Researcher: The starting design is a 66-residue minibinder against an archaeal UspA domain-containing protein.

The target is MRNNSSTEKDKSEFVPKKIVVAFDTSLHSIHALKAAISISEKYRSEITVIHCVEYPVVNYGEVYYNWDEFYDADKRNVTKASEPLMKEARRRKVKIEIVYTEGTTSVAESLLLESKKIKPDMIVMGSRGLGGFKSLLLGSVSNAVVTHSTVPVLIIK

The binder starts as MIEFPLFFRFSKDDRLRPAFERIVRDLAREAGLPHVEFDPDERVAKPDGDDPLVALRARAFNDDER

Here is the predicted structure of the unmutated complex.
């Protein structure tokens, strides 16, 4: 029972089968997607890439009327930026897809809500600049996701 | 040097920690970085909740960076 063979290890070991990657075209999010592809190839995980389209800061009466075109342009930009990694994932036989969500009041909240629908074993995301942790550098979105996630979060720089 | 800060929630980490350490070592190996060191766990200030948030911080590096 205790100190037993690999059978007990198999029951107690975490193996990521479903991975969510938060992606916004930043260098750190590109590194995060690359890391997730490597993990997925080894553990045969499925990857769902989530991009949250941020609503622009609006000045009343100026940009508000073009949000549909802004949304489509943002999706095209993300699709183009991710395409080399999506192709790499497919060559490595990694099942991967992109899901787009629209912001609510915050990007982190939207990512967490969309992630809850997916029920991943793990979230992988990049870090952006200095955060509130003495030994760690987290941007505002990654800090909020780490704080509120109910699943493990791996940060890639 | 590459850092792999990993954040997760656990009340007891014996089974989760080895899996995360293995994942980090695999990532480091793919990046050509043979050395991985894990810092002592760092408790992260959190809202009052059931589970503590713990940061597992890893540093991967090569011989030139020792």
């Amino acid at each position: 029972m205790r100190n037993n063979s690999s059978t007990e290890k198999d029951k107690s070991e975490f193996v990521p089968k479903k991975i969510v990657v938060a992606f916004d075209t930043s260098l750190h999010s590109i590194h995060a997607l690359k890391a997730a592809i490597s993990i997925s190839e080894k553990y045969r995980s499925e990857i769902t890439v989530i991009h949250c389209v941020e609503y622009p800061v609006v000045n009343y009466g100026e940009v508000y009327y073009n949000w549909d075109e802004f949304y489509d342009a943002d999706k095209r930009n993300v699709t183009k930026a991710s395409e080399p990694l999506m192709k790499e994932a497919r060559r490595r036989k990694v099942k991967i897809e992109i899901v787009y969500t629209e912001g609510t009041t915050s990007v982190a909240e939207s990512l967490l809500l969309e992630s809850k629908k997916i029920k991943p074993d793990m979230i992988v995301m990049g870090s952006r600049g200095l955060g509130g942790f003495k030994s760690l550098l987290l941007g505002s979105v990654s800090n909020a996701v780490v704080t509120h996630s109910t699943v493990p979060v791996l940060i890639i720089k | 040097m590459i850092e792999f800060p990993l954040f997760f929630r656990f009340s007891k980490d014996d089974r989760l920690r080895p899996a995360f350490e293995r994942i980090v070592r695999d990532l480091a190996r793919e990046a050509g970085l043979p050395h991985v060191e894990f810092d002592p766990d760092e408790r992260v200030a959190k809202p009052d909740g059931d589970d503590p948030l713990v940061a597992l911080r890893a540093r991967a590096f090569n011989d030139d960076e020792r």

How does it sit?

Modeller: The structures and all effects on binding are predictions, not measurements. The binder's first strand runs along the target's C-terminal strand, with backbone hydrogen bonds from binder P5 and F7 to target I155 and V153. The binder's first helix lies across target F14 and the helical face bearing A35, S38, I39, K42 and Y43. Binder P47, L53 and R57 reach the target around T147, V146 and S135, respectively.

Researcher: Taking the binder mutations in order, what happens with F7D in the first strand and D26Q in the helix?

Modeller: The pair comes out far behind in the prediction, with no reliable pose. F7 had rested against target L138, V146 and I155, while D26 had a salt bridge to K42 and a hydrogen bond to Y43. Placing a charge in that hydrophobic patch is the likelier problem, though the mutations aren't separated.

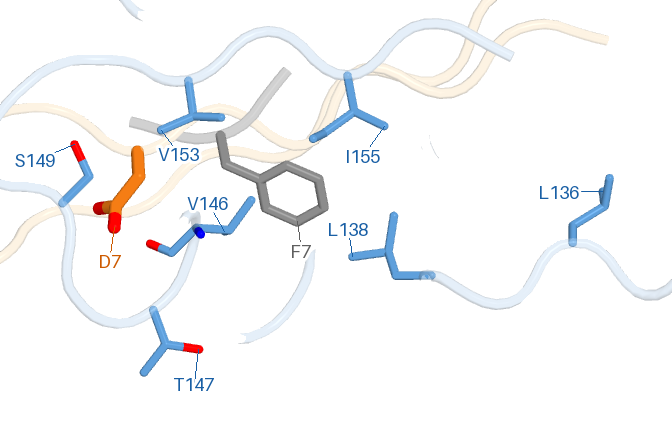
F7D near target L138, V146 and I155, with the old side chain gray, the new one orange and target residues blue. Only one of the repeated predictions is pictured each time, with dashes for its possible hydrogen bonds; the description keeps to bonds found in a majority of the models.

Researcher: And I23S in the helix, with R57W in a later strand?

Modeller: That is computed to be strongly unfavorable, and the binder's placement becomes uncertain. Serine gives up the nonpolar bulk that I23 set against target P16, I39 and Y43. Tryptophan puts a large ring where a flexible arginine met S135 and L136. Either could be responsible.

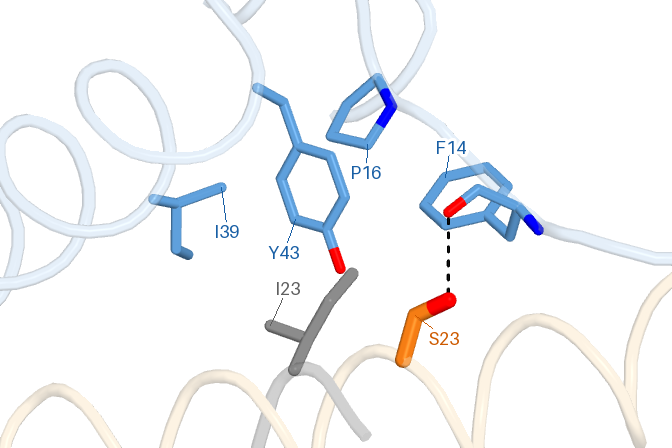
I23S with target F14, P16, I39 and Y43.

Researcher: What about D26L alone?

Modeller: It comes out ahead in the prediction and becomes the working design. Leucine gives up the polar bonds to target K42 and Y43 and lies against S38 and K42, presumably using the lysine's hydrocarbon stem. Binder R9 gains contact with T150, while F20 and I23 lose some packing. The original salt bridge appears dispensable.

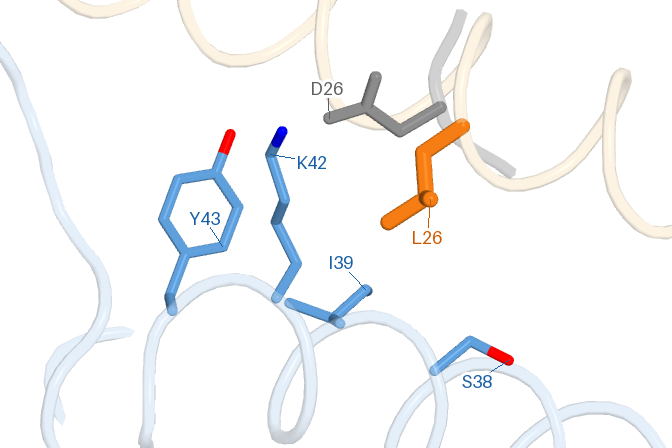
D26L with target S38, I39, K42 and Y43.

Researcher: Next door, L27I?

Modeller: The prediction is essentially unchanged, so leucine stays. Both isomers touch target A35, and this spot seems to accept either branching pattern. Binder R9 loses its T150 contact at no evident cost.

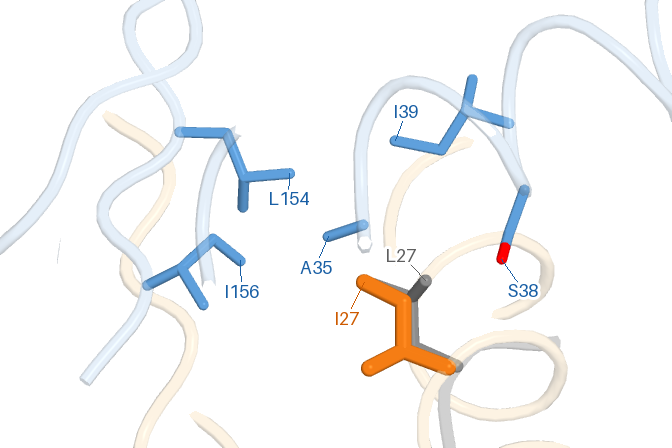
L27I with target A35, S38 and I39.

Researcher: How does P47L, in a loop, fare?

Modeller: It is predicted to destabilize the complex severely, leaving no dependable pose. P47 had touched target T147, which hardly explains so large an effect. Proline restricts the backbone, so it may hold this binder loop in a shape that leucine cannot.

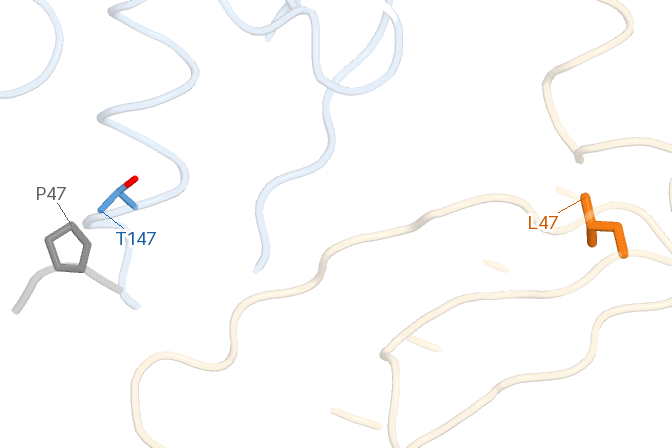
P47L laid onto the earlier design's pose, beside target T147.

Researcher: What of L53I and R57L, both in the later strand?

Modeller: That design is far inferior by the score and has no convincing docked arrangement. In the working design, L53 leans on target V146 and R57 donates a hydrogen bond to the S135 backbone. Isoleucine changes the shape at the first site, and leucine cannot make the bond at the second.

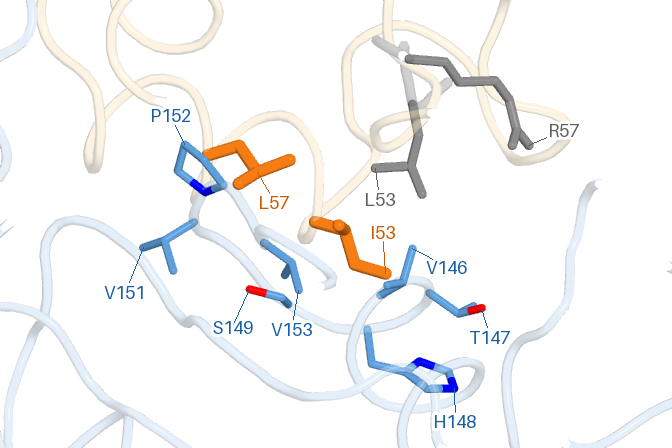
L53I and R57L laid onto the earlier design's pose, near target V146, T147 and V153.

Researcher: And R57L by itself?

Modeller: It too falls far behind in the prediction, again without a trustworthy pose. R57L is therefore enough to account for the previous result, leaving L53I unjudged. Arginine's reach to the target backbone may matter, or it may support the binder's own fold.

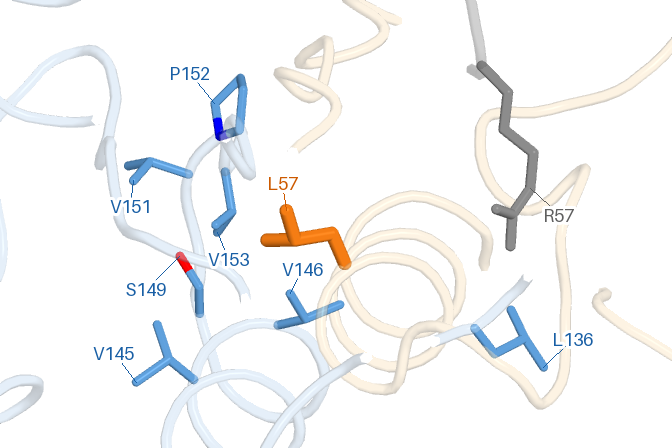
R57L laid onto the earlier design's pose, near target L136, V145 and V146.

Researcher: What does P47Y with L53D do?

Modeller: The combination is computed to be highly unfavorable, and its position on the target is unresolved. It removes the proline beside target T147 and offers a carboxylate to the nonpolar V146. Both are plausible liabilities, so the blame can't be divided.

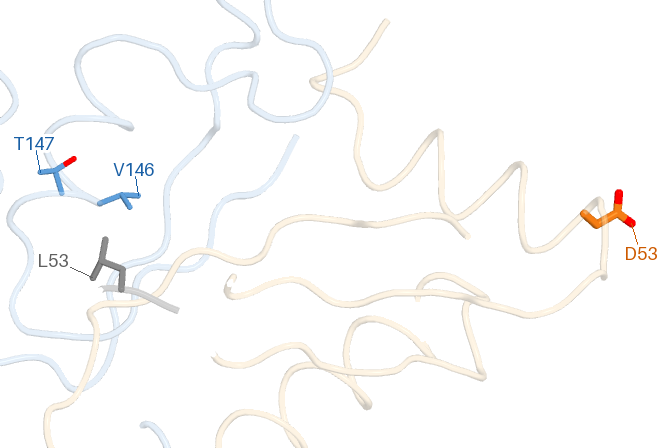
L53D laid onto the earlier design's pose, beside target V146 and T147.

Researcher: How about E3D in the first strand and L16F in the helix?

Modeller: They come out about level in the prediction and aren't kept. The shorter aspartate only grazes target I155 and K157, losing the salt bridge to K157. F16 touches F14 and also P152, while binder R9 and P47 lose contacts. The changes may offset each other, or each may matter little.

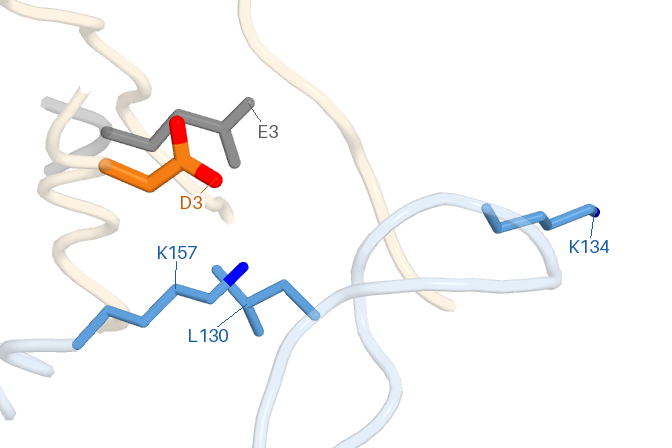
E3D with target L130, K134 and K157.

Researcher: And F8Y in the strand with I23Y in the helix?

Modeller: This design is markedly inferior by the score. Y8 meets target P152 just as phenylalanine did. Y23 spreads from I39 to P16, Y43 and M122, but the binder shifts, and its R9 and P47 lose their contacts. My inference is that the larger ring at 23 displaces the helix, though F8Y could contribute. Touching more of the target need not mean fitting it better.

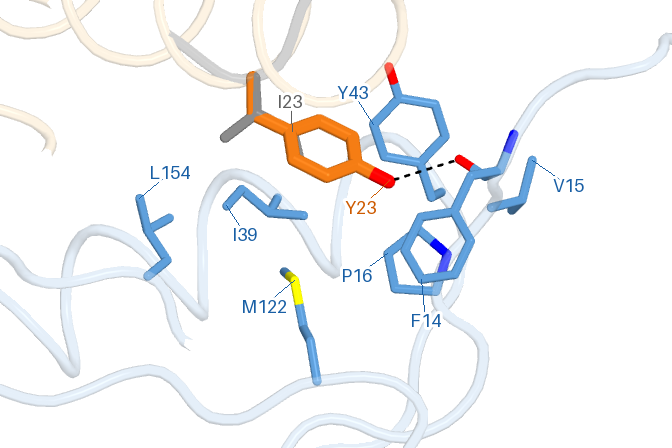
I23Y with target P16, I39, Y43 and M122.

Researcher: What about P5T in the strand and R22E in the helix?

Modeller: Together they are predicted to stabilize the complex greatly, and both enter the working design. T5 keeps the backbone bond to target I155 and touches L136. Threonine suits strands better than proline, which may explain a new backbone bond from binder E3 to K157. R22 had only brushed the target, whereas E22 hydrogen bonds to Y43, albeit near the like-charged E13. Binder R9 bonds to the T147 backbone again and L27 regains I39, while the R9–T150 and P47–T147 contacts go. Neither mutation can take the credit alone.

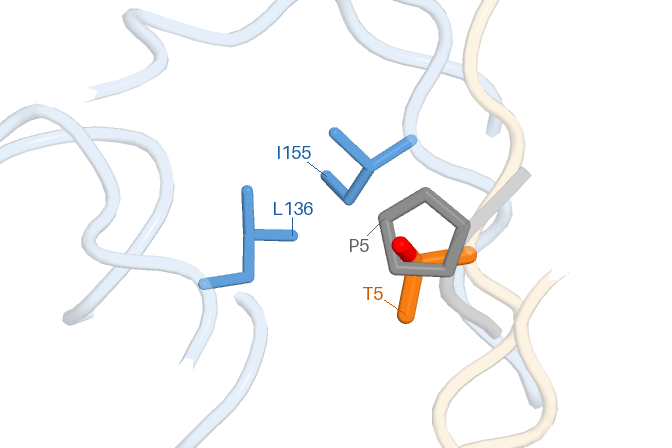
P5T with target L136 and I155.

Researcher: How does F7Y do on that background?

Modeller: It makes little computed difference, so F7 stays. Tyrosine keeps the backbone bond to target V153 and the packing against V146 and I155, but loses L136 and L138. Binder R15 also slips off S12 and E13. Keeping an aromatic ring seems to preserve what matters here.

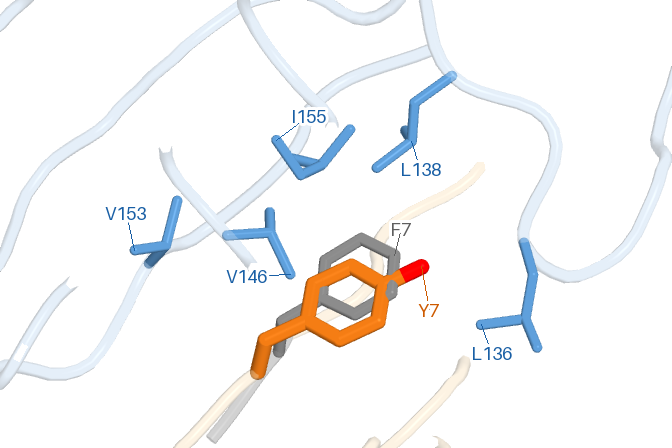
F7Y with target L136, L138, V146, V153 and I155.

Researcher: And two helix mutations, L16F and L26F?

Modeller: By the score they roughly tie with the working design, and both leucines remain. F16 meets the same target residues, F14 and P152, and F26 touches S38 as well as K42. Nearby, binder I23 gains Y43 and R15 loses a hydrogen bond to S12. Both sites appear to have room for a ring without rewarding it.

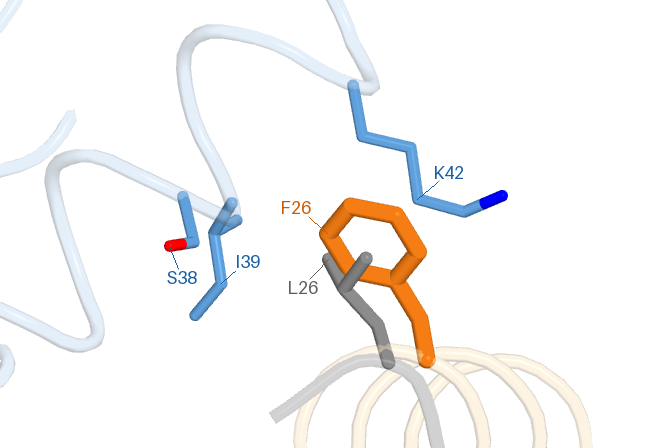
L26F with target S38, I39 and K42.

Researcher: What happens with D13L and R15L, at the start of the helix?

Modeller: The pair is computed to be favorable and is carried forward. L15 trades arginine's hydrogen bond to the target S12 backbone for packing against E13 and F14, plausibly extending the nonpolar cover over that ring. Binder I23 gains Y43, while R9 loses its bond to T147. Position 13 has no lasting target contact before or after, so any contribution from it is probably indirect. The two effects aren't isolated.

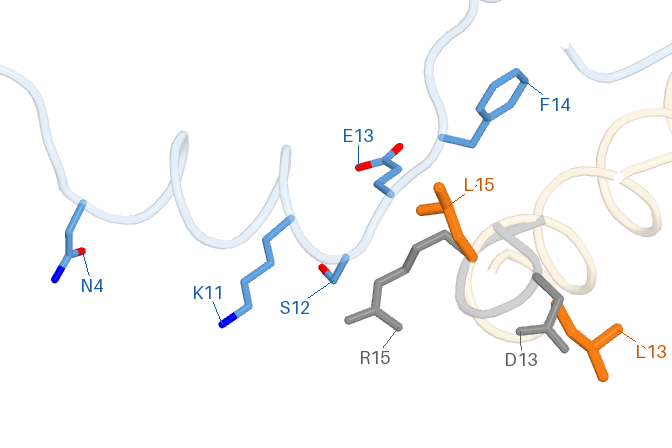
R15L and D13L with target S12, E13 and F14.

Researcher: Back in the first strand, L6E with F8H?

Modeller: That comes out behind in the prediction. E6 still touches target L154 and adds P152, and H8 remains against P152. The contacts persist, but polar groups now face nonpolar ones. They probably pay for shedding water without gaining a bonding partner.

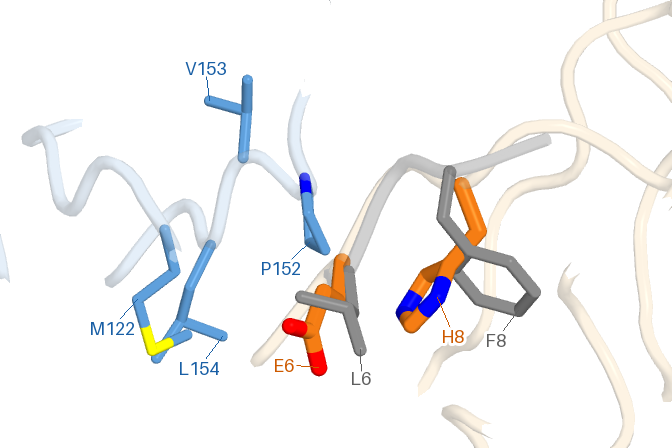
L6E and F8H with target M122, P152, V153 and L154.

Researcher: What about F7Y together with L16M?

Modeller: The computed result is about even, and neither is adopted. Y7 holds target V146, I155 and the V153 backbone but loses L138. Methionine covers F14 and P152 as leucine did, suggesting that nonpolar character matters more than shape there. Binder F20 loses L154 and I23 loses Y43, with no clear penalty.

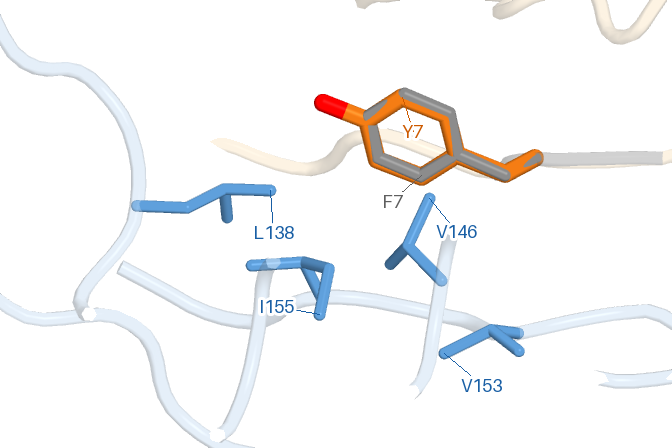
F7Y with target L138, V146, V153 and I155.

Researcher: And F7Y alone on this working design?

Modeller: Again the prediction hardly moves, and phenylalanine is retained. The ring loses target L138 but keeps its other partners. The hydroxyl seems tolerated, with nothing useful to add.

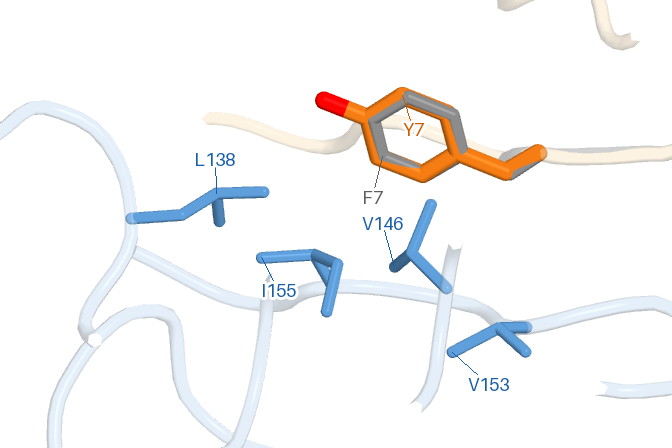
F7Y beside target L138, V146, V153 and I155.

Researcher: What does E3V with L26E give?

Modeller: It is computed to be roughly neutral and isn't taken up. V3 loses the salt bridge to target K157 but keeps the backbone bond. E26 loses S38 and still lies along K42, where its longer side chain may retain some of leucine's packing. Unless the effects cancel, both positions are forgiving.

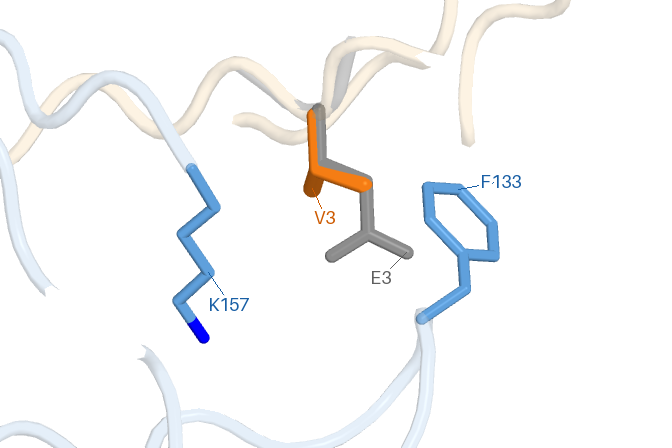
E3V with target F133 and K157.

Researcher: Which design is best overall?

Modeller: The one carrying P5T, D13L, R15L, R22E and D26L. It comes out far ahead of the start in the prediction, with a confidently modelled interface.

Its sequence is MIEFTLFFRFSKLDLLRPAFEEIVRLLAREAGLPHVEFDPDERVAKPDGDDPLVALRARAFNDDER

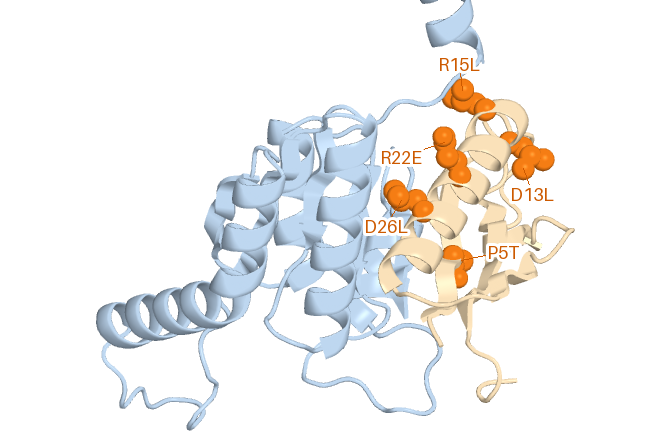
The final complex, with the target pale blue, the binder pale orange and side chains that differ from the start as orange spheres.

Researcher: So what does this target want from a binder?

Modeller: The predictions favor a strand paired with the target's C-terminal strand through the backbones of binder positions 3, 5 and 7. They favor an aromatic ring at 7 against target V146 and I155, and nonpolar side chains at 6 and 8 over L154 and P152.

Along the binder helix, they favor hydrophobic residues at 15 and 16 over target F14, and medium aliphatic ones at 23 and 27 against I39 and A35. Leucine at 26 is preferred to aspartate, though that position appears fairly tolerant. Glutamate at 22, which ends up bonding to target K42 and Y43, accompanies threonine at 5 in the largest predicted gain.

The predictions argue for keeping binder P47 and R57, even though neither has a steady target contact in the final model. With less certainty, because these mutations came in pairs, they argue against polar or charged groups in place of L6, F7, F8 and L53, and against a much smaller or larger side chain at 23.